The target is an AIG1-type G domain-containing protein from Percomorphaceae.

Target sequence: TVKISVVTSGQTFGAHDELLNQLGRKLELLQTDRDRSSVTMLFCPITSRVGSDVEAAMSNLSGTGDQNVILVLMHHTRDPSYSTAGTDWADVYPNVISSVHVLFHESVPGLLTCSQNNMAVDQMLRKL

Starting minibinder: HAVNLAYFTRKFQRLLSRAGGLSRRERQQLRQELSELILEYVRAVDAAQDAGAIDEATARRLFRLEMRQAEPIKRQLRQ

Structure prediction before any mutation:
Amino acid sequence: TVKISVVTSGQTFGAHDELLNQLGRKLELLQTDRDRSSVTMLFCPITSRVGSDVEAAMSNLSGTGDQNVILVLMHHTRDPSYSTAGTDWADVYPNVISSVHVLFHESVPGLLTCSQNNMAVDQMLRKL
Amino acid sequence: HAVNLAYFTRKFQRLLSRAGGLSRRERQQLRQELSELILEYVRAVDAAQDAGAIDEATARRLFRLEMRQAEPIKRQLRQ
Repeated sequence: TVKISVVTSGQTFGAHDELLNQLGRKLELLQTDRDRSSVTMLFCPITSRVGSDVEAAMSNLSGTGDQNVILVLMHHTRDPSYSTAGTDWADVYPNVISSVHVLFHESVPGLLTCSQNNMAVDQMLRKL
Repeated sequence: HAVNLAYFTRKFQRLLSRAGGLSRRERQQLRQELSELILEYVRAVDAAQDAGAIDEATARRLFRLEMRQAEPIKRQLRQ
């Protein structure tokens, strides 16, 4: 059983809930408050500027302590081949243990069906 | 180029040249300096996009370049 806390920094249209459901099918997750959790999952929708969106999301979190953070960057796109390669935010924020990228769109229930989202789920399972 | 790539390349190269034979304290300091450099880079790319000097495709390419420049430093720090 892994105790997690869940934080979102913007509108995800239910996509973050679908991601949590997929993880929960493979690992027993218990959503708790921050004080009882070992990992915080921070869901950060990216609107236009990846750096400023991440900085804002991490700023909102900074008042809650130095917990281990999985940063989930959520790219709003219908393109399942959208490239997300780039900055590893674990290099920038010492409390970030993993940064992962998922693709979602408000017109598609849950998450896009794509290899990047499948790999993101696997990456998170390895860290949880 | 709206992002001063020569400046950042020199900064990444200077960090890489320092990455060998470090004490534990020196490695932690270098990790902090790498973190600050990456954030400075990301802010510069965002500013260039905000100013209209680069498009989204170029910004994504520059983020991949940052990843490539940081990787050898990260490998040295993992000892």

All structures and binding effects described here are computed, and none has been measured.

In round one, A2G+R24E+D46E leaves the binder with stronger predicted binding. Only position 46, on the binder's second helix, has steady contact with the target. D46 already lies against target R49 and hydrogen-bonds to the backbone of target G51 and S52. Glutamate, one carbon longer, keeps these contacts and also rests against G51. That closer fit may outweigh a few contacts lost elsewhere, although the other swaps could contribute. All three carry forward into the parent, the best design so far.

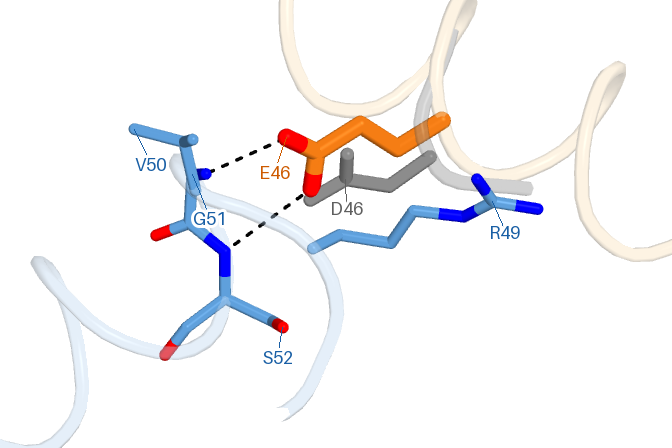
D46E beside target R49, V50, G51 and S52, with the old side chain in gray, the new one in orange and the target's residues in blue. Throughout, dashed lines are the polar contacts of just the one model drawn; some don't hold up in repeat predictions, and the text doesn't count them.

Taken as a pair, E56D+L77M appears to favor binding in the prediction. On the binder's third helix, E56 only grazes target R49, whereas the shorter D56 forms a salt bridge with it. Position 77 has no steady contact before or after. The likely lesson is that a charge needs the right placement, which a shorter side chain sometimes supplies. Both swaps join the parent.

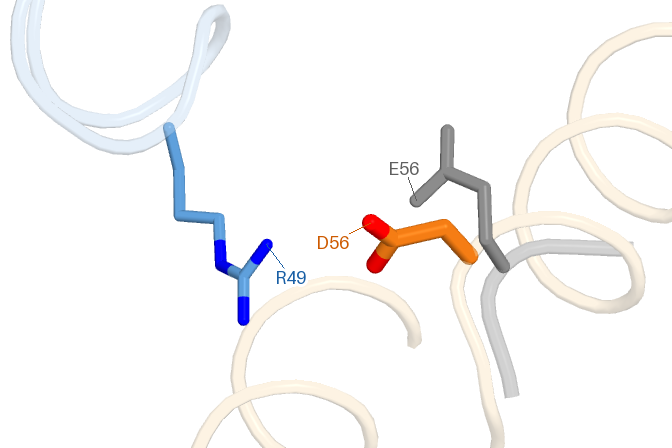
E56D beside target R49.

Introduced into the parent, I38V+V42I produces a large loss in predicted binding. Binder I38 lies against target D91 and V92, and the smaller valine reaches only V92. At position 42, isoleucine meets target T87 and W89 just as valine does. Lost coverage at 38 or crowding at 42 could be responsible, and a new hydrogen bond from binder S35 does not make up for it. The parent stays.

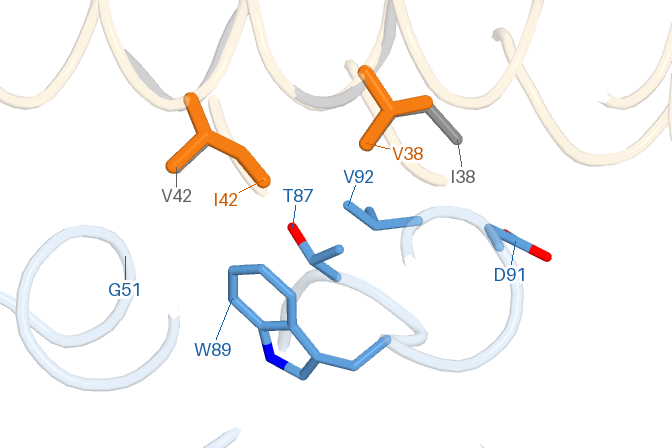
V42I and I38V with target G51, T87, W89, D91 and V92.

The E46K+D56I+R64Y variant looks like a far worse binder than the parent in the model. It cannot be placed reliably on the target, so only the old contacts offer clues. Binder E46 accepts hydrogen bonds from the backbone of target V50, G51 and S52, which a lysine side chain cannot do, and lysine would bring positive charge near target R49. Isoleucine cannot keep the salt bridge of binder D56, while binder R64 has little contact to lose. The removal of the acids is the likeliest cause, and the swaps are dropped.

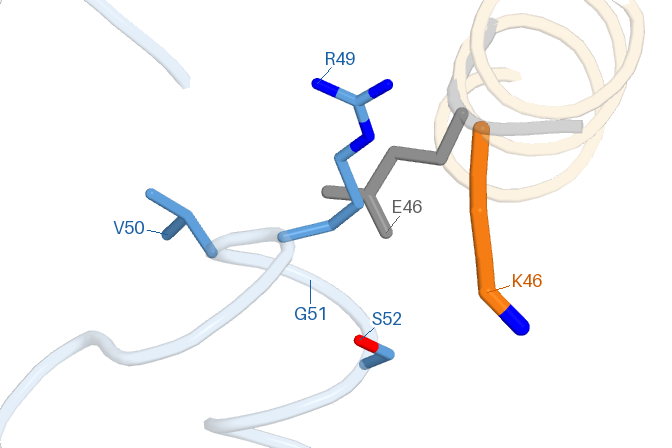
E46K, laid onto the parent's pose, with target R49, V50, G51 and S52.

V42I+R60L+K74Y leaves the binder much weaker by prediction. Again the modelled complex is too uncertain to read. In the parent, binder K74 forms salt bridges with target D88 and D91, which uncharged tyrosine cannot replace, and binder R60 merely brushes target S83. V42I has now appeared in two large losses, which makes it suspect without convicting it. The parent is unchanged.

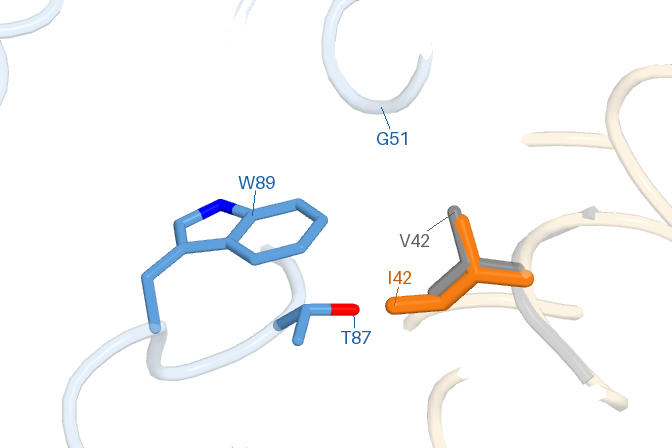
V42I, laid onto the parent's pose, with target G51, T87 and W89.

Together, L39K+D56E appears to disfavor binding in the model. Binder L39 spans target E55 and V92. A lysine might be expected to pair with E55, but it settles against target V92 and Y93 instead. Restoring glutamate at 56 gives up the salt bridge to target R49, which supports the idea that aspartate has the better length. Neither swap is kept.

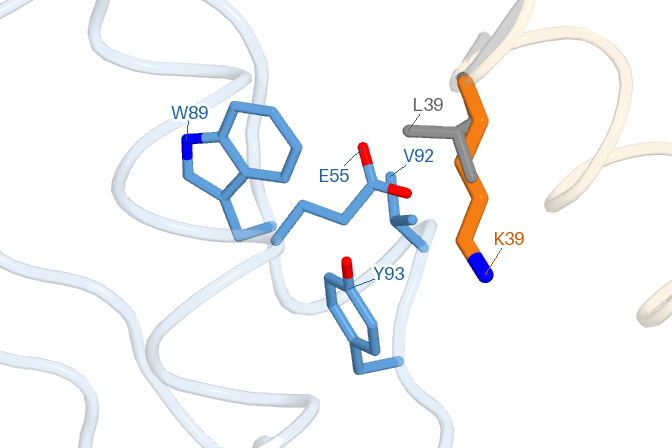
L39K with target E55, W89, V92 and Y93.

Placed in the parent, S35E+R43W produces a steep drop in computed binding. Binder S35 sits against target V92, and glutamate extends that contact to target D91 and P94, probably at the price of bringing like charges together. Tryptophan at 43 lies against target E55 but loses the arginine's salt bridge to it, and binder L39 also parts from E55. Larger side chains seem a poor trade for matched charges here, and the parent stands.

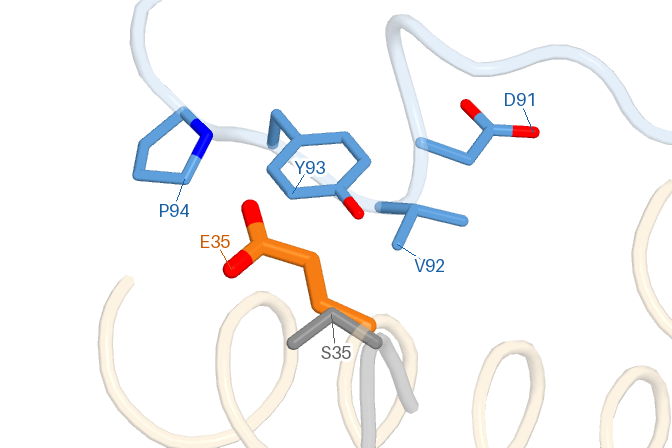
S35E with target D91, V92, Y93 and P94.

The M67Q+P72A variant looks like a better binder than the parent in the prediction. Binder M67 simply rests on target G86, in a loop. Glutamine is similar in length, but its amide hydrogen-bonds to that glycine's backbone, a natural way to grip a residue with no side chain. Position 72 has no steady target contact, though replacing proline with alanine may stabilize the binder's third helix. Either could explain the gain, and both carry forward.

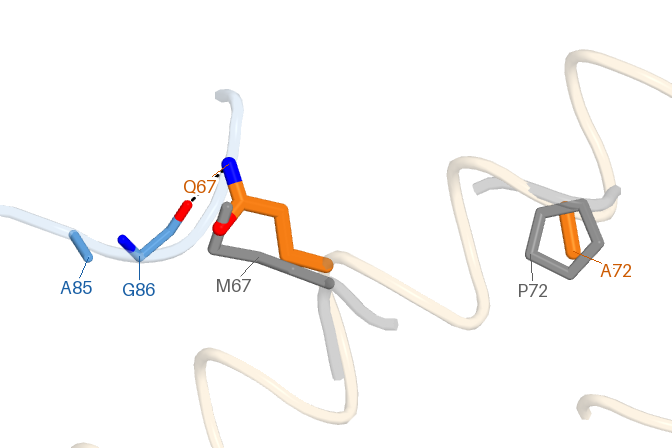
M67Q and P72A, with target A85 and G86.

D56Y+K74L leaves the binder with far weaker predicted binding. Tyrosine at 56 trades the salt bridge with target R49 for a hydrogen bond to the backbone of target S83. Leucine at 74 still touches target D91 but cannot pair with its charge or that of target D88. Binder R31 and S35 gain hydrogen bonds to the target backbone, yet these apparently cannot replace the lost charge pairs. The parent is retained.

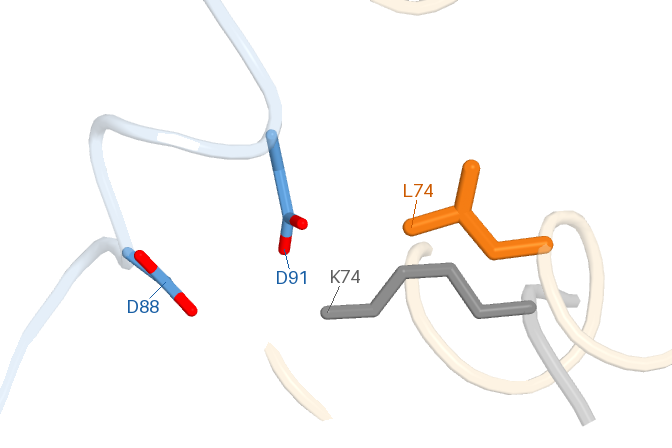
K74L with target D88 and D91.

Taken together, S35A+A70V appears to improve computed binding. Alanine at 35 sits against target V92 as serine does, and valine at 70 skims target D91 as alanine does. Binder K74 even loses its bridge to target D88, while keeping the one to D91. The contacts do not explain the gain, though alanine favors helices and may be a better neighbor for a nonpolar valine. This variant becomes the parent.

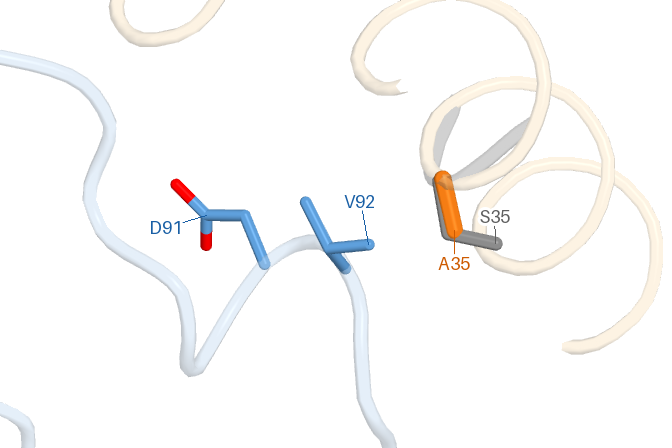
S35A with target D91 and V92.

Introduced into this parent, L39V+E46Q produces a loss in predicted binding. Valine at 39 no longer reaches target E55 and hardly meets target V92. Glutamine at 46 stays against target R49 and G51 and still hydrogen-bonds to G51 and S52, though no longer to the backbone of S52. It also lacks a negative charge, which would suit both the nearby arginine and the backbone NH groups at the start of a target helix. Either change may cost binding, and both are discarded.

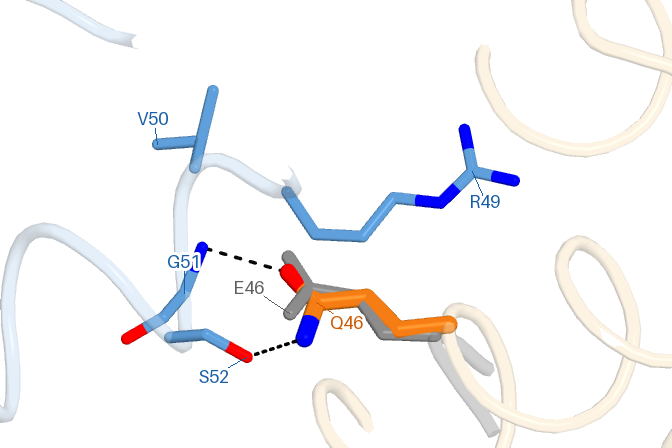
E46Q with target R49, V50, G51 and S52.

The R43H+K74L variant looks like a worse binder than the parent in the model. Histidine at 43 touches and hydrogen-bonds to target E55, but it is shorter than arginine and mostly uncharged, and the salt bridge is gone. Leucine at 74 gives up the bridge to target D91 and keeps only a glancing contact. Both acids seem to prefer a positively charged partner, so the parent stays.

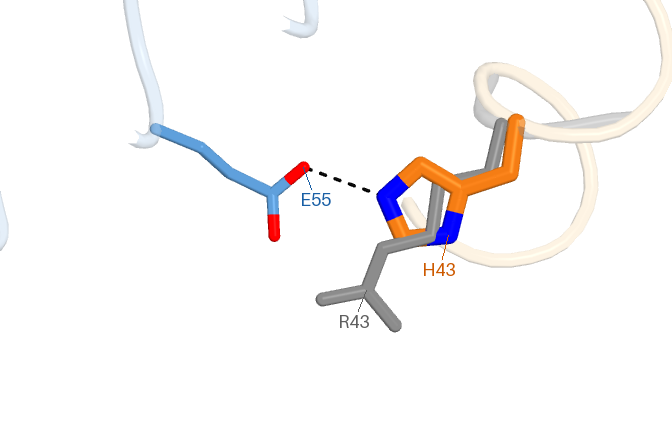
R43H beside target E55.

A35S+L39I leaves the binder weaker, as modelled. Serine returns to position 35 with the same contact to target V92. Isoleucine at 39 also meets V92 but misses target E55. It has the same atoms as leucine and branches closer to the backbone, so shape may matter as well as size. Lysine, valine and isoleucine have all lost the E55 contact, although none is tested alone. The swaps are set aside.

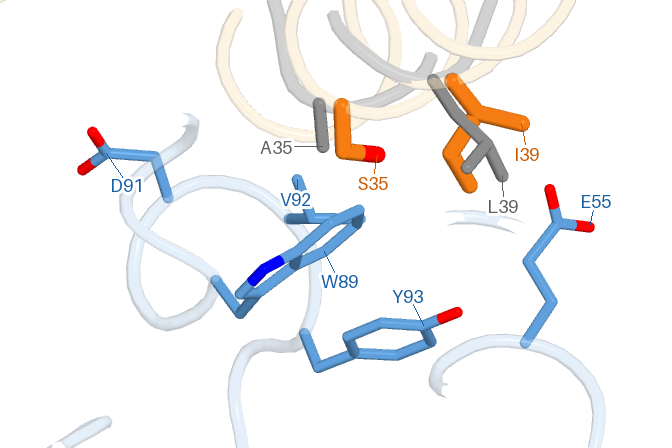
L39I and A35S with target E55, W89, D91, V92 and Y93.

As a pair, Q49M+R68Q appears to be binding-neutral in the prediction. Methionine at binder position 49 lies along target R49 much as glutamine does, and position 68 has no steady contact either way. Binder D56 loses its bridge to R49 without a clear net cost, so that bridge may be dispensable in some settings, or something else compensates. With no gain, the parent is kept.

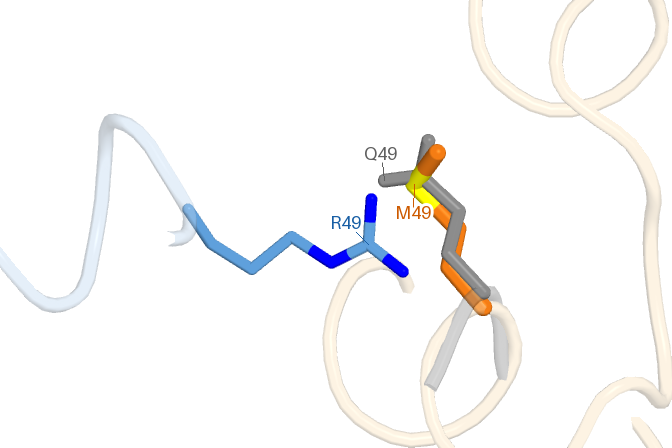
Binder swap Q49M beside target R49.

Added to the parent, A35Y+Q67N produces a large fall in predicted binding. Tyrosine at 35 spreads over target D91, V92 and P94, as glutamate does in another large loss, suggesting that this spot has little room. Asparagine at 67 keeps the hydrogen bond to the backbone of target G86 but no longer rests against that residue as the longer glutamine does. The two effects cannot be separated, and neither swap is adopted.

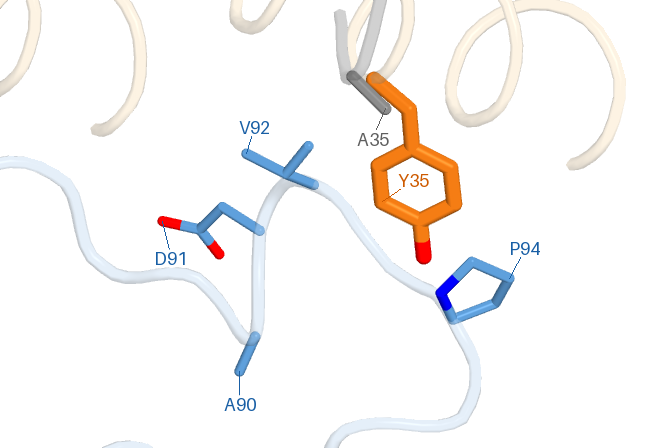
A35Y with target A90, D91, V92 and P94.

The R60D+F63K variant looks like neither a better nor a worse binder than the parent in the model. Both positions only skim the target loop running from S83 to T87, before and after the swaps, and binder V42 loses its contact with target T87. Such light contact probably explains why reversing one charge and replacing an aromatic ring with lysine have so little net effect. The parent remains.

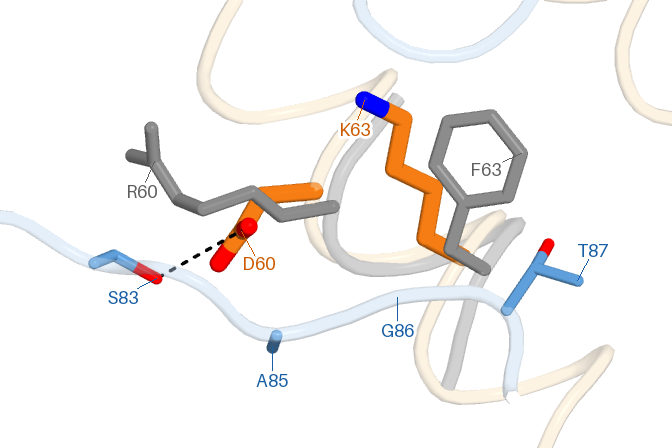
F63K and R60D with target S83, A85, G86 and T87.

D50L+K74Y leaves the binder much weaker in computed binding. Leucine at 50 lies against target R49 and tyrosine at 74 against target D91, each replacing a salt bridge with uncharged contact. Binder Q49 and D56 also lose their hold on R49. Weakening both charged sites at once is the probable cause, and the swaps are dropped.

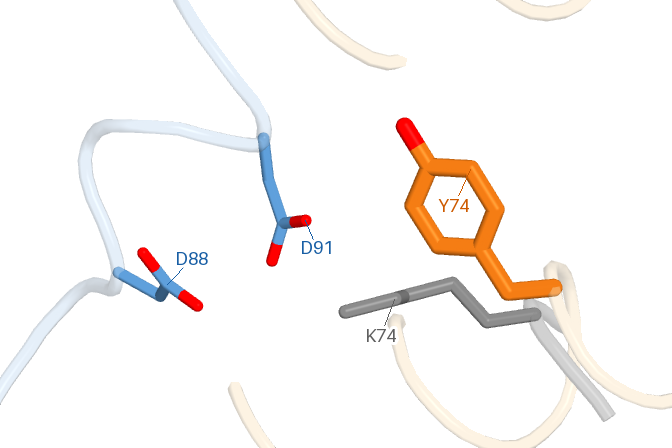
K74Y with target D88 and D91.

The best design overall is the parent from round ten, carrying A2G+R24E+S35A+D46E+E56D+M67Q+A70V+P72A+L77M. It is predicted to bind far better than the starting design, and its interface is modelled with confidence.

Final minibinder: HGVNLAYFTRKFQRLLSRAGGLSERERQQLRQELAELILEYVRAVEAAQDAGAIDDATARRLFRLEQRQVEAIKRQMRQ

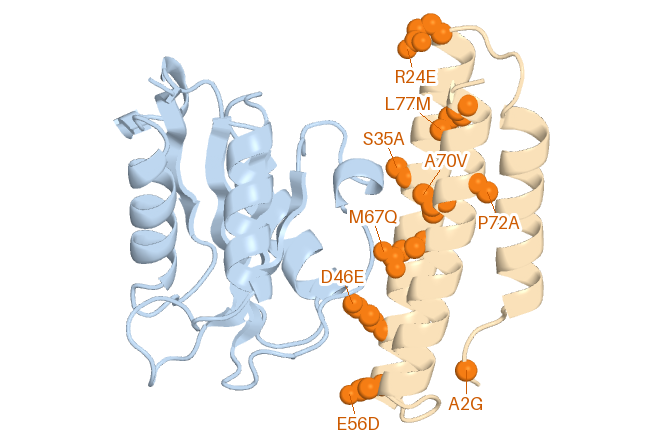
The whole final complex, with the target in pale blue, the binder in pale orange and the side chains that differ from the start as orange spheres.

For this target, the predictions favor matched charges around a closely fitted nonpolar patch. Near target R49 they favor acids on the binder: glutamate at 46, which also hydrogen-bonds to the backbone of target G51 and S52, and aspartate at 50 and 56 for salt bridges. The target's acids call for bases, with binder R43 facing E55 and binder K74 facing D91.

Around target V92 and W89, the favored binder residues are a small alanine at 35, isoleucine at 38, leucine at 39 and valine at 42. Along the target loop, binder Q67 hydrogen-bonds to the backbone of G86, and binder E66, never varied, hydrogen-bonds to T87. Binder positions 49, 60, 63 and 68 appear to tolerate at least some change.

The predictions argue against removing the paired charges, putting large side chains at 35, shortening 67, or assuming that valine, isoleucine and leucine are interchangeable in the nonpolar patch. Because every round combines swaps, each preference is an inference, best supported where it recurs, as at binder positions 35, 39 and 74.